The target is a DUF6894 domain-containing protein from Hyphomicrobiales: MRFYFDTYEGGTLVRDEEGLDVVDLAAAKLQAAKAVVDVAKDLVPKVQIGTVAIHVRDTEGRVVCTAEVNFEARSLLELAPGEIVPAYLPVESQD

The starting design is a 92-residue minibinder: SKKIDMYAETLEFDIVLNGGGGPVEIKIKKGKKEIKKTFKDQDEMFDFDKEIHPDISDFLREVSKYAKKEGLDIEFNFTFVDYTDVEEDDDN

A model of the two together, with the target as the first chain:
């Protein structure tokens, strides 16, 4: 089955014009989850707030599934305005 | 697909990676049903996620190391939607 994996990264669309042949929709879903975190991994060190979405389209152009990640990185030194971070201070480091 | 399809339902989940430490928490939501799991540390959370999706688990491990190194707290909100699985979307 052929699916197309469009990437939305911070409002920028990278359209998948080639597509990818996978066994079934379940395989396409797994590929979308992999793709969304692969893109997000590259963004995390570059931006404080990011949005990555993968829209999986079939051959008829219909979106059959999506994988989206939104992230916000806050420096503990900045005490971001959201204040959820200061409410539970990072005294439990995971070193 | 893997043994467990995390898209079998329209799933949203929130993950908070605390770079300075703290409990790791996953909230999984489908309709009004919410499952909250708290882990003693991030390694337990990564082992749990590996059973669901190894690529997400690997991502979280790498980002966790980055967050600890940089003194960051990073909140992730993942949303996975299957538009072909409509009988699971009507939750009441």
């Amino acid at each position: 089955m052929r699916f197309y994996f469009d990437t939305y990264e911070g409002g920028t669309l990278v359209r998948d014009e080639e597509g990818l042949d996978v066994v079934d929709l379940a395989a396409a879903k797994l590929q979308a989850a992999k793709a969304v975190v692969d893109v997000a991994k590259d963004l995390v060190p570059k931006v404080q707030i990011g949005t990555v979405a993968i829209h999986v389209r079939d051959t008829e152009g219909r979106v059959v599934c999506t994988a989206e990640v939104n992230f916000e990185a806050r420096s503990l030194l900045e005490l971001a305005p959201g204040e959820i971070v200061p409410a539970y201070l990072p005294v439990e480091s995971q070193d | 697909s893997k043994k467990i399809d995390m898209y079998a339902e329209t799933l949203e989940f929130d993950i908070v990676l605390n770079g300075g430490g703290g409990p790791v928490e996953i909230k999984i939501k489908k309709g009004k049903k919410e499952i909250k799991k708290t882990f003693k540390d991030q390694d337990e959370m990564f082992d749990f996620d590996k059973e669901i999706h190894p690529d997400i688990s690997d991502f979280l491990r790498e980002v966790s190391k980055y967050a600890k190194k940089e003194g960051l707290d990073i909140e992730f909100n993942f949303t996975f939607v299957d538009y072909t699985d409509v009988e699971e979307d009507d939750d009441n």

The site combines a target strand, Val64 to Ser75, with a helical face running from Lys29 to Pro45. The binder's fourth strand pairs with the target strand through backbone hydrogen bonds, while its second helix lies against the helical face. All structures and outcomes here are computed predictions, untested by experiment.

Every mutation is in the binder. Each mutant is built on and compared with the working design, meaning the best so far, and only an improvement is carried forward.

Does changing Ile74 to Trp and Phe80 to Ile compromise binding relative to the starting design? Yes, predicted binding is far worse. Trp74 reaches additional target residues, including Val44 and Gln48, but nearby binder Gly71 loses its backbone hydrogen bond to target Leu76. Ile80 keeps the phenylalanine's contact with target Ala67 and loses Ala33. Crowding at 74, underfilling at 80, or both could be responsible.

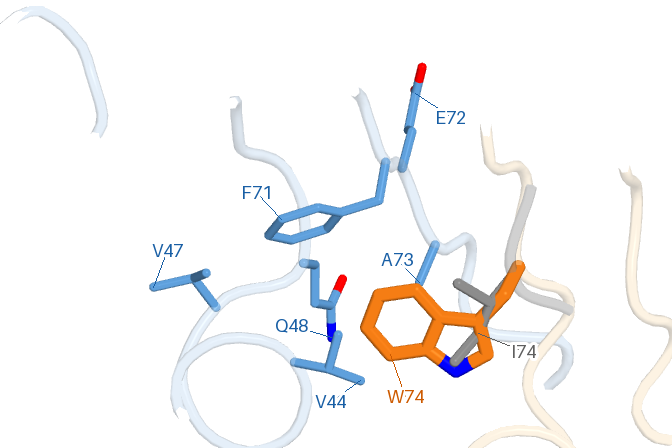
Ile74 to Trp, with the old side chain gray, the new one orange, and target residues including Val44, Gln48, Phe71 and Ala73 blue. These views use one predicted model apiece and draw its polar contacts as dashes; only those that persist from model to model count as bonds in the text.

Would Asp5 to Trp with Asp41 to Leu disrupt binding to the target? No, modelled binding looks undisturbed. Position 5 in the binder's first strand and position 41 in a loop make no lasting target contact before or after, which probably explains the indifference. Neither mutation is kept.

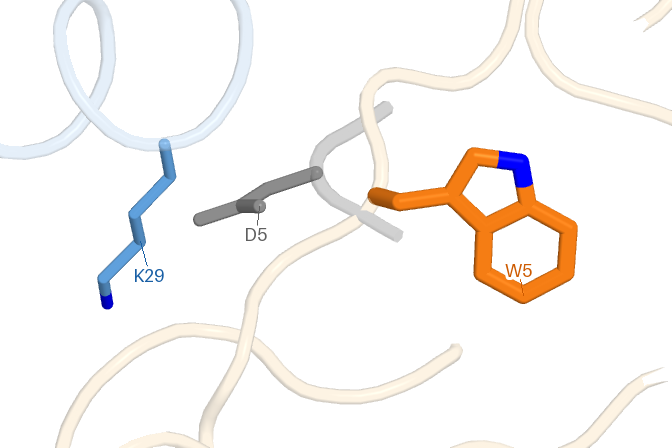
Asp5 to Trp, shown with target Lys29.

Is Asp5 to Trp with Asp55 to Gln a gain-of-affinity pair? No, predicted affinity is essentially unchanged. In the binder's second helix, Gln55 rests against target Lys34 as the aspartate did, suggesting that the negative charge adds little. Trp5 grazes target Ala33, and binder Met6 picks up contacts with target Lys29 and Leu30, without evident benefit.

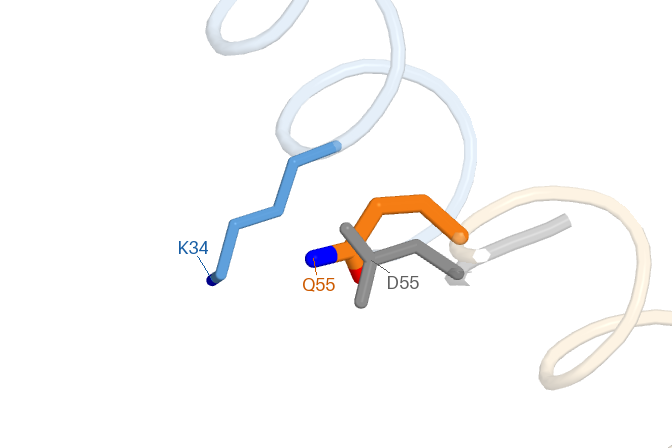
Asp55 to Gln beside target Lys34, with the old binder overlaid on the new pose.

Does Thr79 to Val compromise binding relative to the working design? No, the two match in the prediction. This fourth-strand position pairs with target Glu68 through its backbone, which either of these β-branched, strand-friendly residues can do. Binder Asn77 gains a hydrogen bond to target Asn70, but the starting design stays in place.

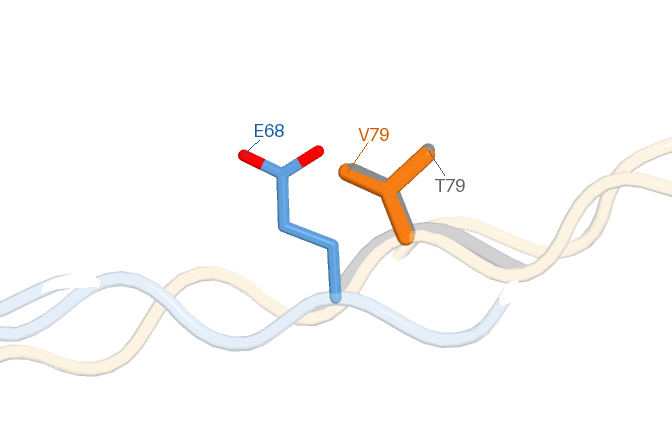
Thr79 to Val, opposite target Glu68.

Would Val24 to Ile with Val81 to Ile disrupt binding? No, computed binding stays about the same. Position 24, in the second strand, has no steady contact with the target in either form. Ile81 preserves the backbone hydrogen bond to target Thr66, as suits a conservative exchange within a strand. New contacts elsewhere, such as binder Phe78 against target Val36, bring no clear advantage.

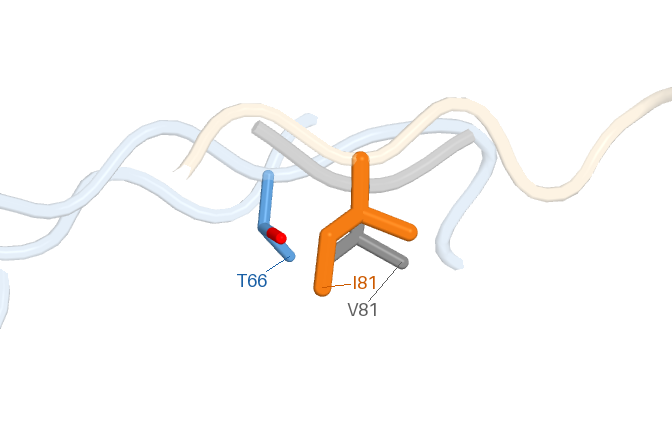
Val81 to Ile, opposite target Thr66.

Do Ile74 to Glu and Phe80 to Val bring a gain in affinity? No, they sharply reduce predicted affinity. Ile74 had packed against target Phe71 and Ala73, and Phe80 against target Ala33 and Ala67. The mutant cannot be placed reliably on the target, so its contacts are unknown. Plausibly, a charge suits the first nonpolar patch poorly and valine is too small for the second, though the effects cannot be separated.

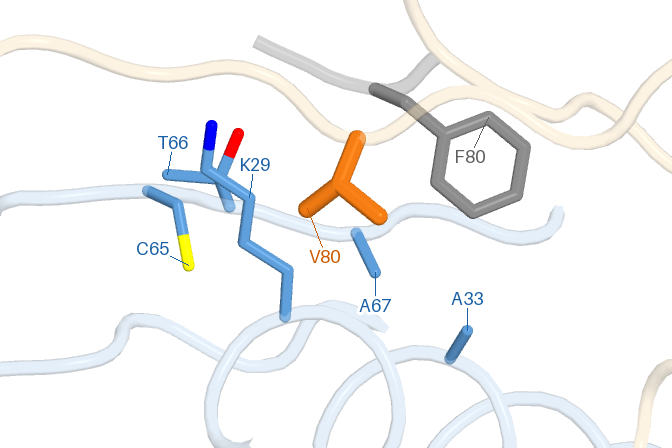
Phe80 to Val, with target residues including Ala33, Cys65 and Ala67.

Does Asp85 to Tyr compromise binding relative to the working design? No, it is a predicted improvement. The aspartate, at the far end of the fourth strand, had no stable partner on the target. Tyrosine lies against target Arg62 and Val63 and forms a hydrogen bond to the Val63 backbone. This apparently outweighs binder Thr84 losing touch with target Leu25 and Val64. Tyr85 joins the working design.

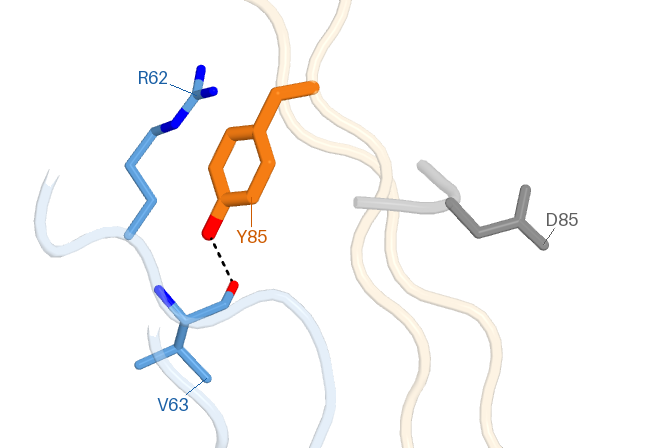
Asp85 to Tyr beside target Arg62 and Val63, with the old binder overlaid on the new pose.

Would Val81 to Tyr with Tyr85 to Phe disrupt binding? Yes, binding is predicted to weaken. Tyr81 keeps the backbone bond to target Thr66 and adds packing there. Phe85 still meets target Arg62 but loses both the packing and the hydrogen bond with Val63. The missing hydroxyl is a reasonable suspect, although Tyr81 may share the blame. The working design retains Val81 and Tyr85.

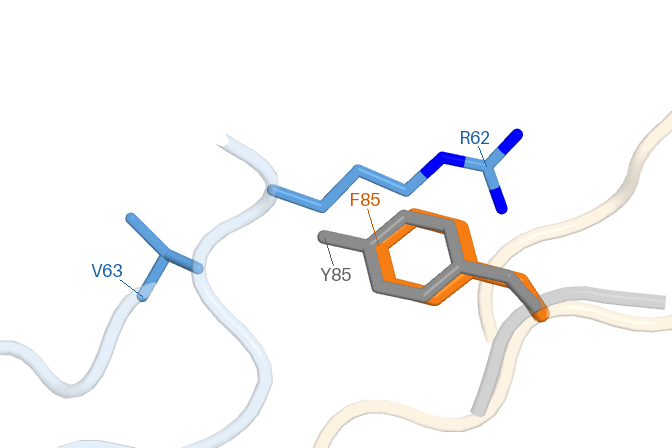
Tyr85 to Phe, with target Arg62 and Val63.

Is Asp73 to Met with Thr79 to Val a gain-of-affinity combination? Yes, computed affinity improves. Both strand positions keep their backbone bonds, to target Arg74 and Glu68 respectively, and Met73 lies against target Leu76 as the aspartate did. Binder Glu75 gains a salt bridge to target Arg74, and binder Asn77 a hydrogen bond to target Asn70. Since Val79 alone made no difference earlier, Met73 is the likelier contributor, perhaps because a nonpolar chain suits leucine better. Both mutations are carried forward.

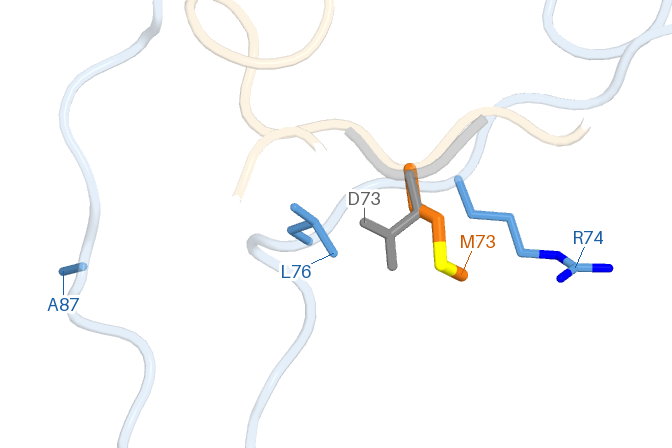
Asp73 to Met, with target Arg74, Leu76 and Ala87.

Does changing Leu72 to Glu and Asp82 to Ile compromise binding? Yes, modelled binding falls steeply. Glu72 gives up the leucine's faint contact with target residues 74 to 76. Further along the strand, Ile82 packs against target Ala67 in place of the aspartate's salt bridge to target Lys29. The binder shifts, its Met73 pairs with target Leu76 instead of Arg74, and its Glu62 loses a salt bridge to target Lys41. Losing the Lys29 anchor could explain the slippage, but this pair alone cannot establish that.

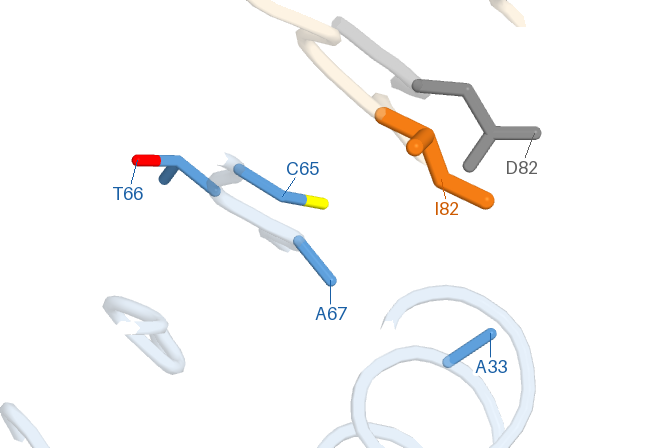
Asp82 to Ile near target Ala33, Cys65, Thr66 and Ala67, with the old binder overlaid on the new pose.

Would Leu72 to Phe with Phe76 to Tyr disrupt binding? Yes, the predicted disruption is severe. Phe72 sits more fully against target Arg74 and Ser75. Tyr76 retains target Val44 and Phe71 but loses Val69, while binder Ile74 leaves target Phe71 and binder Glu75 loses its salt bridge. A hydroxyl may be unwelcome in the nonpolar groove between the target's helix and strand, or the larger residue at 72 may disturb its neighbours.

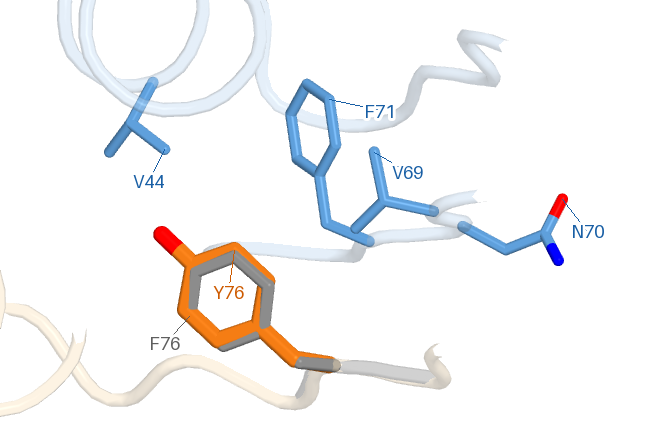
Phe76 to Tyr, among target Val44, Val69, Asn70 and Phe71.

Do Asp49 to Leu and Asp55 to Pro bring a gain in affinity? Yes, affinity is expected to improve. Position 49, in the first helix, makes no persistent target contact either way. Pro55 extends the aspartate's contact with target Lys34 to include Leu30 and Ala33. Proline often fits near the beginning of a helix, and its ring offers nonpolar surface. That may explain a gain that glutamine did not deliver, though an indirect effect of Leu49 remains possible. Both enter the working design.

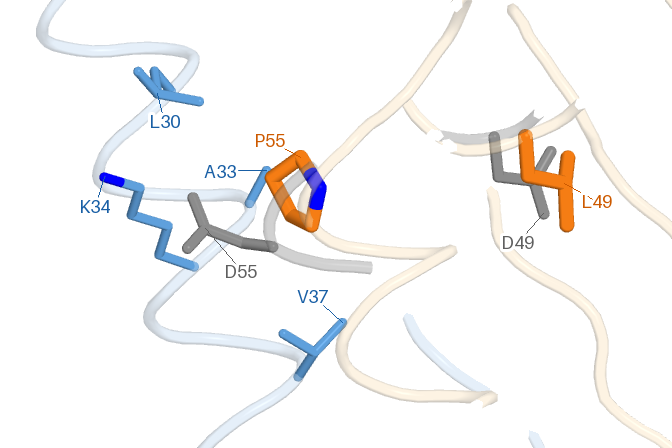
Asp55 to Pro and Asp49 to Leu, with target Leu30, Ala33, Lys34 and Val37.

Does changing Val81 to Met and Tyr83 to Phe compromise binding relative to the working design? No, the mutant is predicted to match it. The backbone bonds to target Thr66 and Val64 persist. Phe83 covers target Val63 and Val64 as tyrosine did and also touches Cys65, so the hydroxyl at 83 seems dispensable.

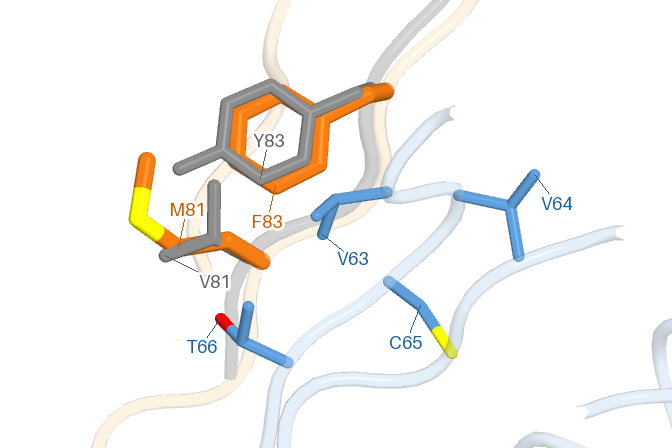
Tyr83 to Phe and Val81 to Met, along target Val63 to Thr66.

Would Leu72 to Glu alone disrupt binding? No, computed binding looks undisturbed. Leucine only skimmed the target, and glutamate just brushes target Arg74. The binder's second helix gains some packing, while its Phe76 loses target Val69. This tolerance points to Ile82 as the main problem in the earlier pairing with Glu72, although the working design has changed since then.

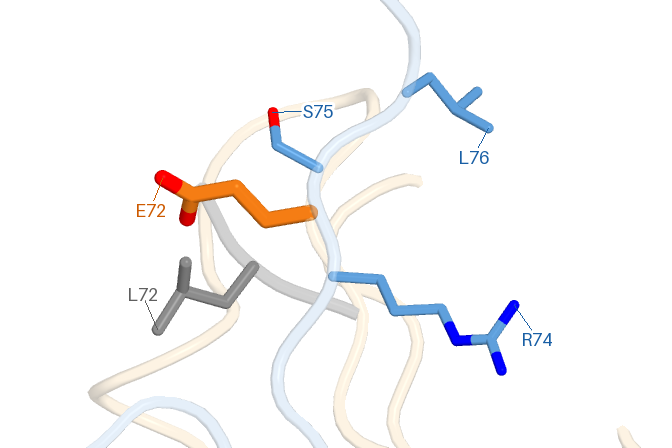
Leu72 to Glu, with target Arg74, Ser75 and Leu76.

Is Glu62 to Arg with Glu75 to Lys a gain-of-affinity pair? No, modelled affinity is about the same. In the second helix, Arg62 forfeits the salt bridge to target Lys41 and hardly contacts it. On the strand, Lys75 keeps the backbone bond to target Glu72 while removing a negative charge close to it. The loss and the relief may cancel, or both may be small.

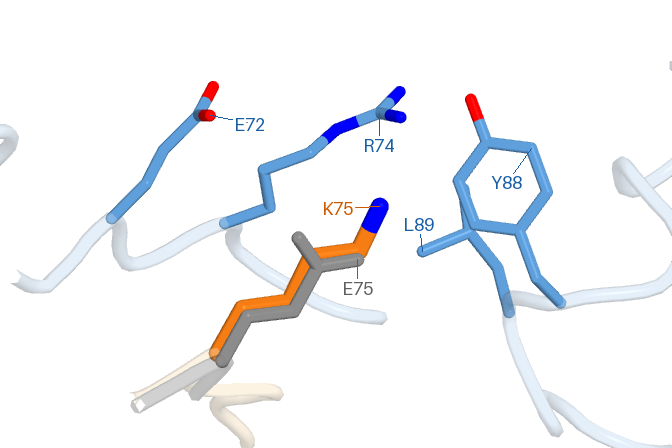
Glu75 to Lys, with target residues including Glu72 and Arg74.

Does changing Gly71 to Trp and Phe76 to Val compromise binding? No, predicted binding is level with the working design. Trp71, in a loop, keeps the backbone bond to target Leu76 and adds packing against Leu76 and Leu77. Val76 loses target Val44 and only grazes Val69 and Phe71, which the ring had covered. New packing in the loop may compensate for a less filled groove, but neither mutation is tested alone, and neither is kept.

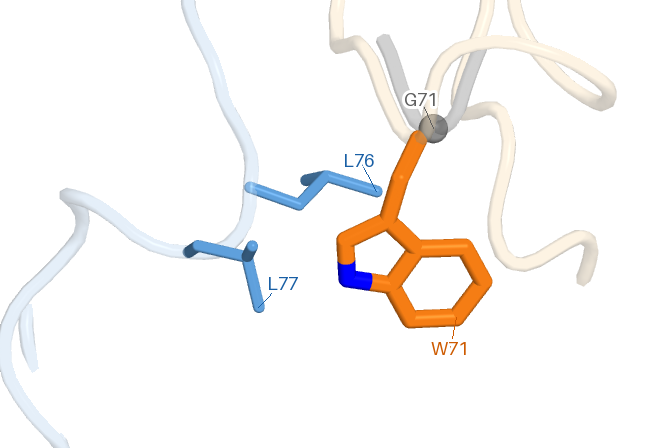
Gly71 to Trp, beside target Leu76 and Leu77.

The best design overall carries Asp49 to Leu, Asp55 to Pro, Asp73 to Met, Thr79 to Val and Asp85 to Tyr. It is predicted to bind far better than the start, with a confidently modelled interface.

Its sequence is: SKKIDMYAETLEFDIVLNGGGGPVEIKIKKGKKEIKKTFKDQDEMFDFLKEIHPPISDFLREVSKYAKKEGLMIEFNFVFVDYTYVEEDDDN

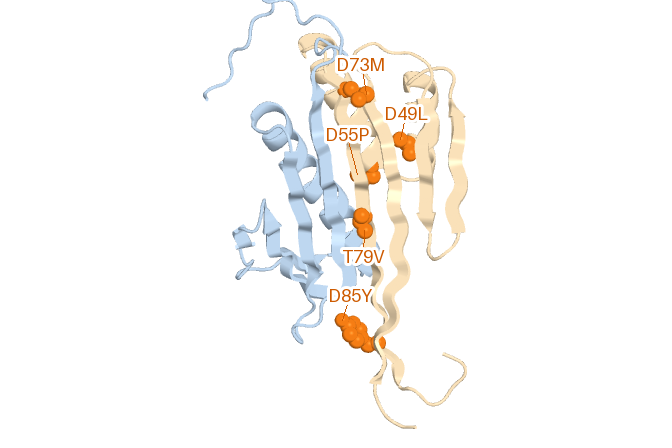
The final complex, with the target pale blue, the binder pale orange, and side chains that differ from the start as orange spheres.

Against this target, the predictions favor a long paired strand, with binder positions 73, 75, 77, 79, 81 and 83 supplying backbone hydrogen bonds. Several of these accept different side chains. Between them, hydrophobic Ile74, Phe76, Phe78 and Phe80 cover the target's nonpolar surface, helped by Phe59 and Tyr66 from the binder's second helix. An acidic residue at 82, facing target Lys29, appears worth keeping, whereas the charges at binder 62 and 75 can be reversed together.

At the edges, the favored designs have proline at 55 against the target helix, methionine at 73 beside target Leu76, and tyrosine at 85, offering both a ring and a hydrogen bond to target Val63. The predictions caution against a very bulky or charged residue at 74, a smaller one at 80, tyrosine at 76, isoleucine at 82 and loss of the hydroxyl at 85. Each warning comes from a double mutant, so the accompanying Phe72 and Tyr81 also remain suspect.